Substitutions in a minibinder against RadC

The target was the DNA repair protein RadC from Bacilli.

Target sequence: MSVSYEKVVEIVRLKQVVCDSTLEIQKITSSFGIAQWLMDEIGNETQEVLMLLCLNTKNEVNSLSVVHRGTINQSIAHPRDIFQRAILSNATRICIAHNHPSGNPQPSEADKLFTERIKEAGDLLGISLLDHLVVTSNRYYSFRENGGL

Starting binder sequence: SNWRFLFDVPLRVNGEDYDVLAVQRGDRLYHIVFDEGGAVFLAELDAPVSATRREIEAAARRAIEAHQ

Predicted structure:
Amino acid sequence: MSVSYEKVVEIVRLKQVVCDSTLEIQKITSSFGIAQWLMDEIGNETQEVLMLLCLNTKNEVNSLSVVHRGTINQSIAHPRDIFQRAILSNATRICIAHNHPSGNPQPSEADKLFTERIKEAGDLLGISLLDHLVVTSNRYYSFRENGGL
Amino acid sequence: SNWRFLFDVPLRVNGEDYDVLAVQRGDRLYHIVFDEGGAVFLAELDAPVSATRREIEAAARRAIEAHQ
């Protein structure tokens, strides 16, 4: 036996936002509204943070989670991890978001490919990707606003 | 959106790696498969809901082979 898997506990925290004043909207009606909250929440993080917002059919946020911390790439920010959480949360729609510590909210080619993969999986599962937001401390890019979704 | 999550498992089929989510909708089993190139597919599994994990994995391998 050359390989053994130790018990690896992934701390997957689905939690309500503790500061009610920081998320005053319960319903996502526009990319701008949620982007303001995201800039405050993760825009100043020194490494990339991928967040998943799980929504009901009324576009109300029913859970929030950090999917990954660190450079977001295909092998780490895998669609499996997003949809496992979405299914466990009984989501019908999702929004994903991450920050760019560089201060430039423009998505990379990897961000674009990742977004396409999440959209494809969501369409198959009936769990639609409403938007992917890239945020900094004071700027954002929305795939929906820019025609990518 | 009325999926029930069962388990996830990496599978290697004909030299390729896949990430597989086994899920249930109603009284039927499905899997969501992500391949190395980032493509995704969803297929019903030829296994009853009473199947063991081993039986579900075997059905998943057959479904992946048929999809290839």

All structures and effects on binding were computed, not measured.

1. The first mutant modeled was W to K at position 3, and it appeared to impair binding severely. In the parent sequence, this loop tryptophan lay against target I87 and L125 and hydrogen-bonded to the L125 backbone. With lysine, the binder could not be placed reliably. A flexible, charged chain was probably a poor substitute for an indole on that hydrophobic surface, and W3 stayed.

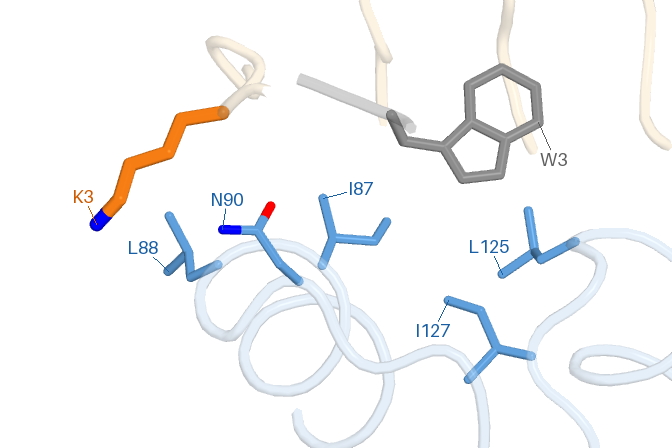
W to K at position 3, overlaid on the parent's pose near target I87 and L125, with the old side chain gray, the new one orange and target residues blue. Only one of the repeated predictions is pictured each time, with dashes for its possible hydrogen bonds; the text follows the consensus of the predictions, so the two can differ.

2. Consider V to L at position 23, which greatly helped predicted binding. The valine, on strand 2, had only grazed target I87. Leucine, one carbon longer, settled against it, presumably filling a hydrophobic gap. Binder D35 also gained a backbone hydrogen bond to target R117. This mutant became the parent sequence.

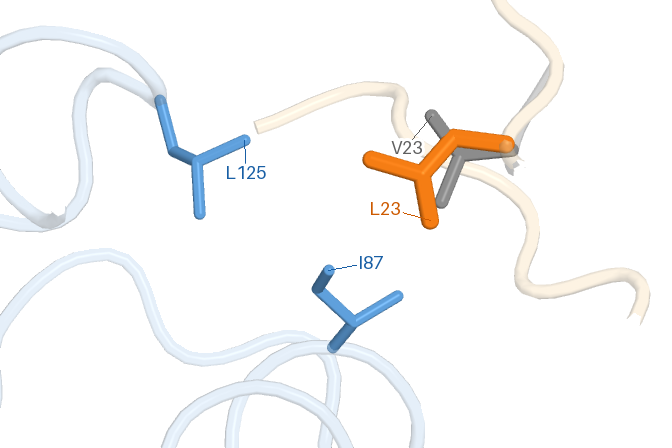
V to L at position 23, with target I87 and L125.

3. Introducing V to P at position 40 increased predicted affinity. Both residues sat against target E120, A121 and L124 from strand 4, while binder E36 picked up a backbone hydrogen bond to target R117. Proline may have steadied the local backbone while preserving a compact nonpolar contact. The substitution was carried forward.

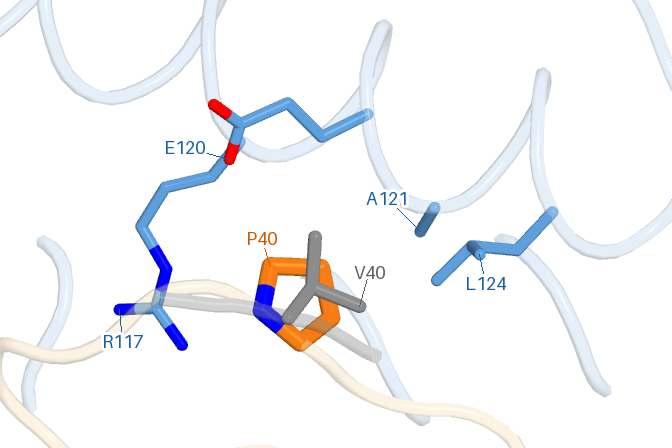
V to P at position 40, with target R117, E120, A121 and L124.

4. With A to I at position 22, the binder roughly matched the parent sequence in predicted binding. Neither residue at this strand 2 position made a lasting contact with the target. The backbone hydrogen bonds to target R117 moved from binder D35 and E36 to G37 and G38, apparently an even trade. A22 was kept.

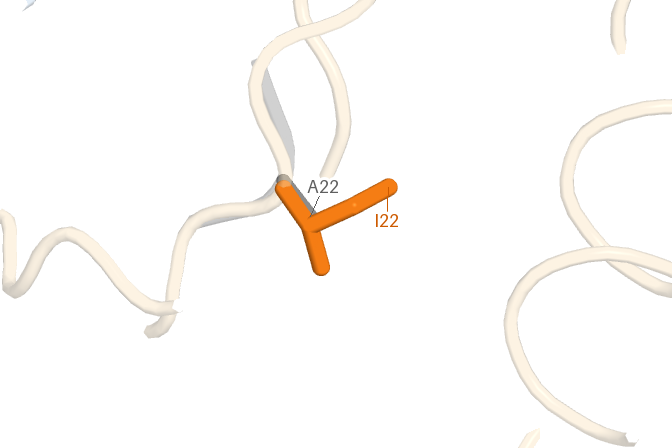
A to I at position 22, with no target residue near enough to draw.

5. The next model carried F to M at position 34, which appeared to weaken binding sharply. The phenylalanine, on strand 3, rested on target P79, R80 and A121. Methionine reached all of these and F83 too, so the contacts alone did not explain the loss. The flat, rigid shape of the ring may have mattered, and F34 stayed.

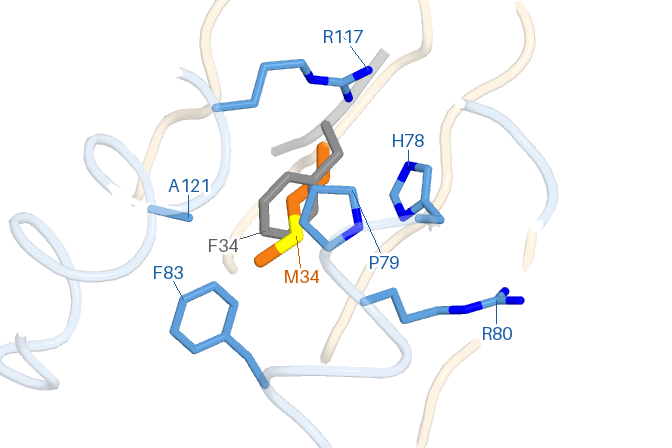
F to M at position 34, with target P79, R80, F83 and A121.

6. Take A to R at position 39, which helped predicted binding. The alanine, on strand 4, had scarcely reached target E120. Arginine lay along target R117, and the backbone hydrogen bonding to that residue passed from binder D35 and E36 to G37. Neighboring positive charges would ordinarily repel, but the added packing may have outweighed that cost. R39 joined the parent sequence.

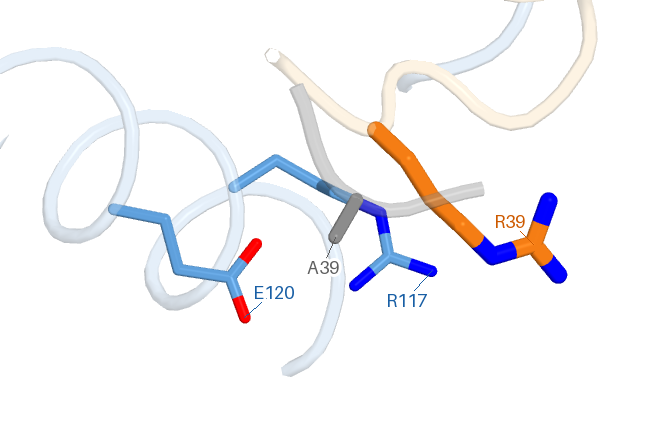
A to R at position 39, with target R117 and E120.

7. Introducing D to A at position 19 left predicted affinity essentially unchanged. The aspartate, on strand 2, had formed a salt bridge with target R80. Alanine gave that up but still touched R80 and also met target I76. Either the bridge was worth little or the new nonpolar contact compensated. D19 was retained.

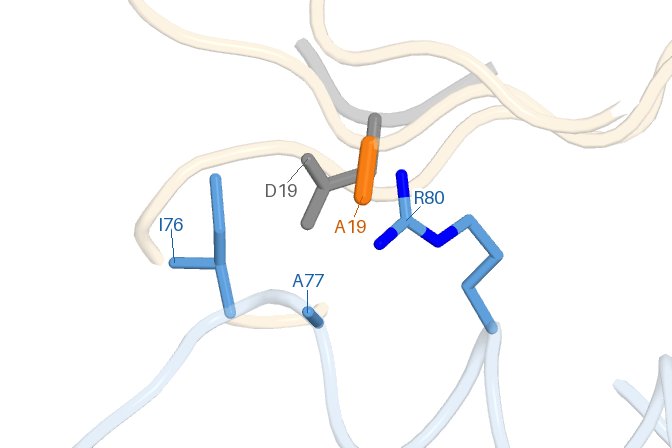
D to A at position 19, with target I76, A77 and R80.

8. With L to F at position 21, the binder was predicted to underperform the parent sequence. The ring met the same target residues from strand 2 as leucine had: R80, F83 and Q84. However, binder F5 lost target L88, and binder F34 lost target R80. The extra bulk seemed to disturb its neighbors' packing, and L21 stayed.

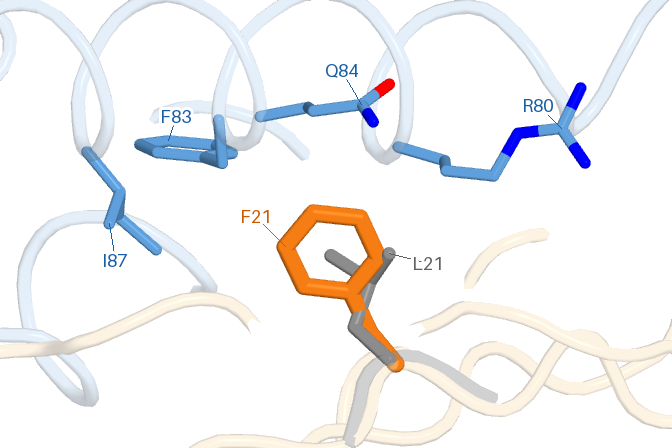
L to F at position 21, with the parent overlaid on the new pose near target R80, F83 and Q84.

9. Modeled next was F to W at position 34, which appeared to leave binding about the same. Tryptophan preserved the contacts with target P79, R80 and A121 and added F83, while binder G38 gained a backbone hydrogen bond to target R117. Methionine had touched the same residues and fared badly, which suggested that the site preferred an aromatic ring. The parent sequence kept F34.

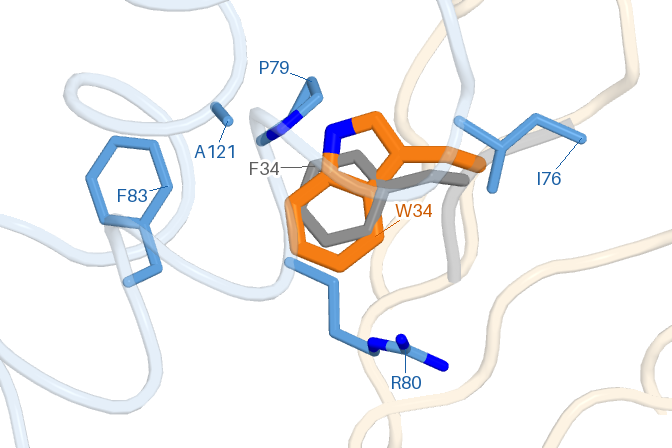
F to W at position 34, with target P79, R80, F83 and A121.

10. Now consider F to Q at position 5, which badly hurt predicted binding. The phenylalanine, on strand 1, had covered target Q84 and L88. Glutamine hydrogen-bonded to Q84 and still touched L88, but the binder shifted, pulling its L21 off target R80 and F83 and its I32 off target A121. The ring probably helped seat the whole sheet, and it was retained.

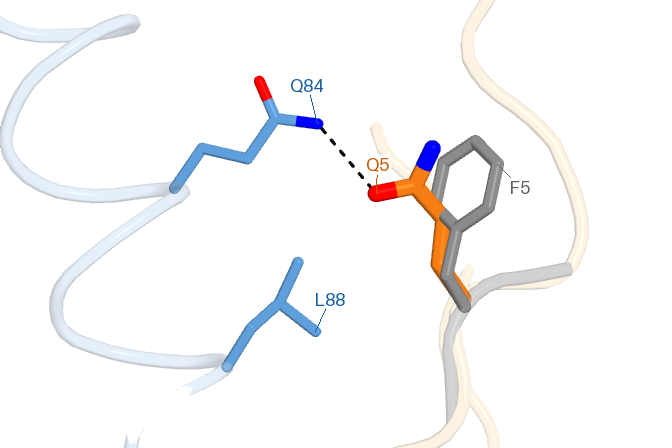
F to Q at position 5, with the parent overlaid on the new pose near target Q84 and L88.

11. Introducing D to E at position 8 made no real difference to predicted affinity. Both acids leaned on target R80 from strand 1 and formed a salt bridge with it. The flexible arginine presumably accommodated the extra methylene, and D8 stayed.

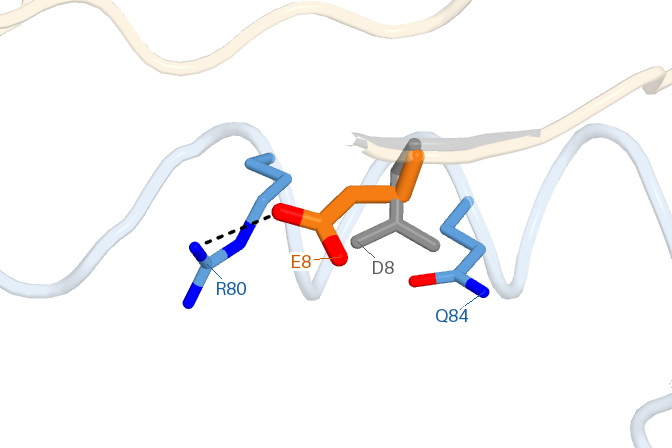
D to E at position 8, with the parent overlaid on the new pose near target R80 and Q84.

12. With F to Y at position 34, predicted binding fell far below that of the parent sequence. Tyrosine kept target P79 but lost R80 and A121, instead contacting R117 and hydrogen-bonding to its backbone. The hydroxyl's need for a polar partner may have drawn the ring out of its largely nonpolar seat. The substitution was dropped.

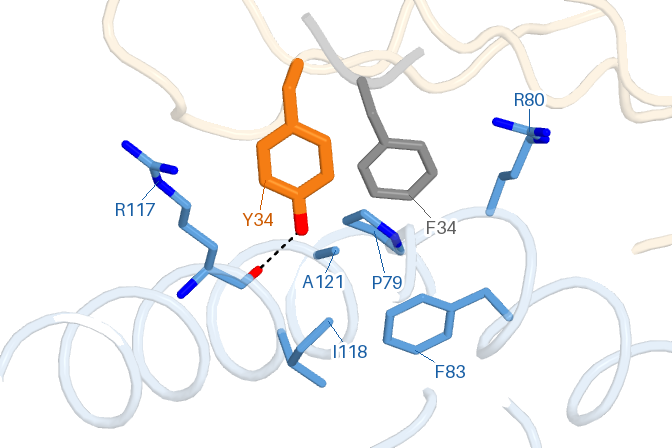
F to Y at position 34, with target P79, R80, R117 and A121.

13. When F to A at position 34 was modeled, it appeared to impair binding greatly. The methyl group held none of the ring's contacts with target P79, R80 and A121, and the binder moved on the target. A new salt bridge between binder R39 and target E120 evidently could not replace the lost packing. F34 remained.

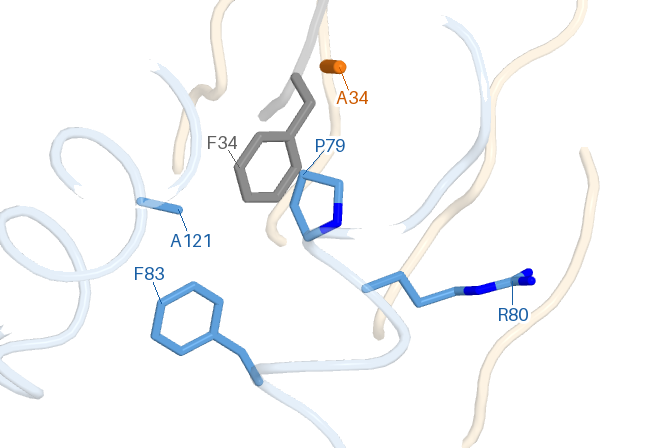
F to A at position 34, with target P79, R80, F83 and A121.

14. Turn to P to Y at position 40, which severely hurt predicted binding. Proline had fitted against E120, A121 and L124 on a target helix, whereas the mutant gave no dependable docked arrangement. Since valine had also fitted, tyrosine was probably too large for the space. P40 was kept.

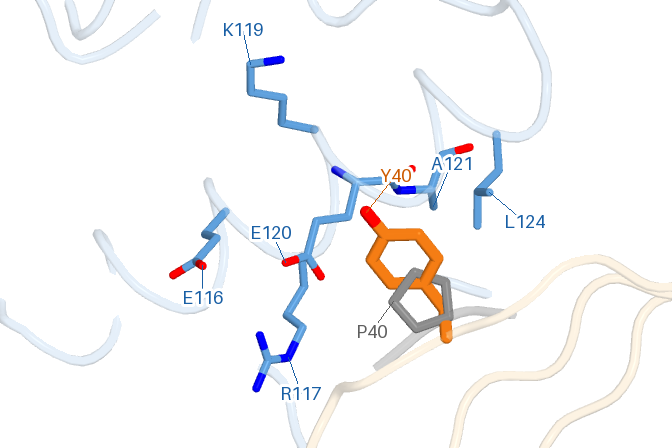
P to Y at position 40, overlaid on the parent's pose near target E120, A121 and L124.

15. Introducing D to W at position 8 left predicted affinity about where it was. The salt bridge to target R80 disappeared, but the indole still lay against that arginine. With aspartate, glutamate and tryptophan all comparable, a negative charge seemed optional here. The parent sequence retained D8.

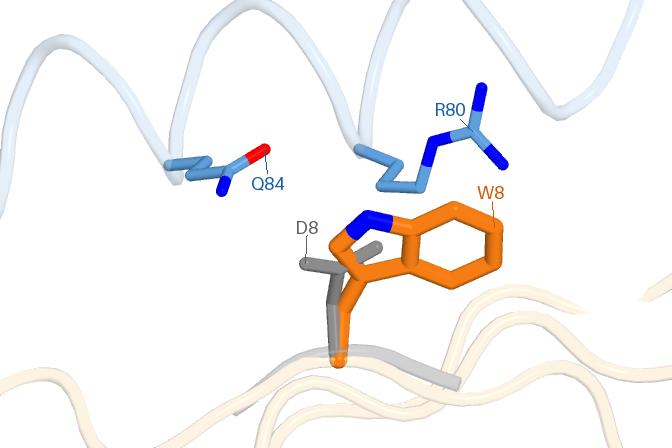
D to W at position 8, with target R80 and Q84.

16. With F to T at position 5, the binder trailed the parent sequence in predicted binding. Where the ring had rested on target Q84 and L88, threonine only brushed Q84 and I87. Binder L21 lost target F83, and binder G37 lost its hydrogen bond to target R117. Binder R39 traded its close approach to the charge of R117 for a salt bridge with target E120, perhaps softening the loss. As with glutamine, a smaller polar residue seemed unable to replace F5, which stayed.

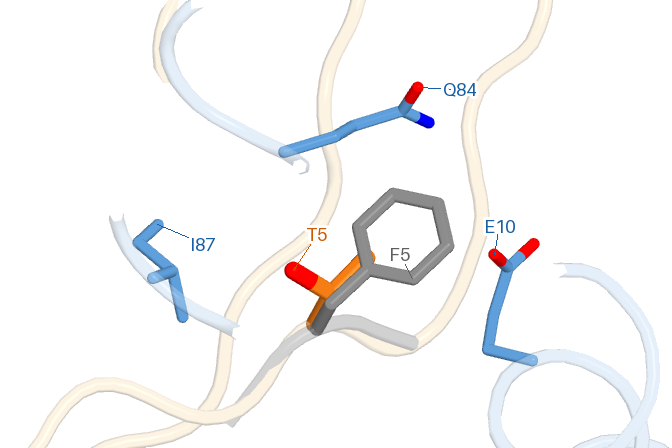
F to T at position 5, with the parent overlaid on the new pose near target Q84 and I87.

17. Modeled here was V in place of F, that is, F to V at position 34, and it appeared to weaken binding greatly. Valine kept target P79 and R80 but fell short of A121. Binder L21 lost target Q84, and binder G37 and R39 lost their respective hydrogen bond and packing with target R117. New contacts from binder I32 to target L124 and from binder R39 to target E120 did not compensate. Hydrophobicity alone seemed insufficient, and F34 stayed.

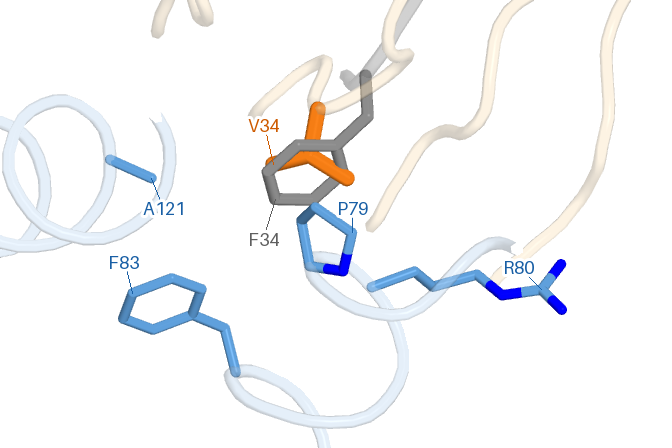
F to V at position 34, with target P79, R80, F83 and A121.

The best design combined V to L at position 23, V to P at position 40 and A to R at position 39. It had a confidently modeled interface and was predicted to bind far better than the starting binder.

Final sequence: SNWRFLFDVPLRVNGEDYDVLALQRGDRLYHIVFDEGGRPFLAELDAPVSATRREIEAAARRAIEAHQ

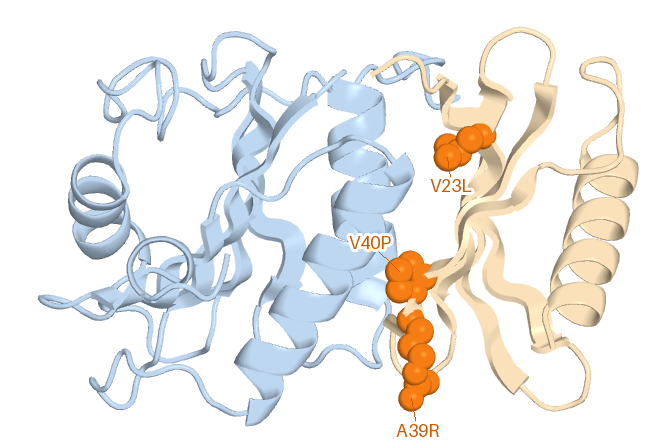
The final complex, with the target pale blue, the binder pale orange and the side chains that differ from the start as orange spheres.

The predictions favored a closely fitted, mostly nonpolar binder face against the target's helices, anchored by aromatics: binder W3 on target I87 and L125, binder F5 on target Q84 and L88, and binder F34 on target P79, R80 and A121. Tryptophan also served at position 34. Around these anchors, they favored leucine at binder positions 21 and 23, a compact proline at 40, and arginine over alanine at 39, beside target R117. The salt bridges from binder positions 8 and 19 to target R80 were each dispensable, although they were never removed together. The substitutions to avoid, by these predictions, were lysine at 3, smaller polar residues at 5, bulky rings at 21 or 40, and either tyrosine or a nonaromatic side chain at 34.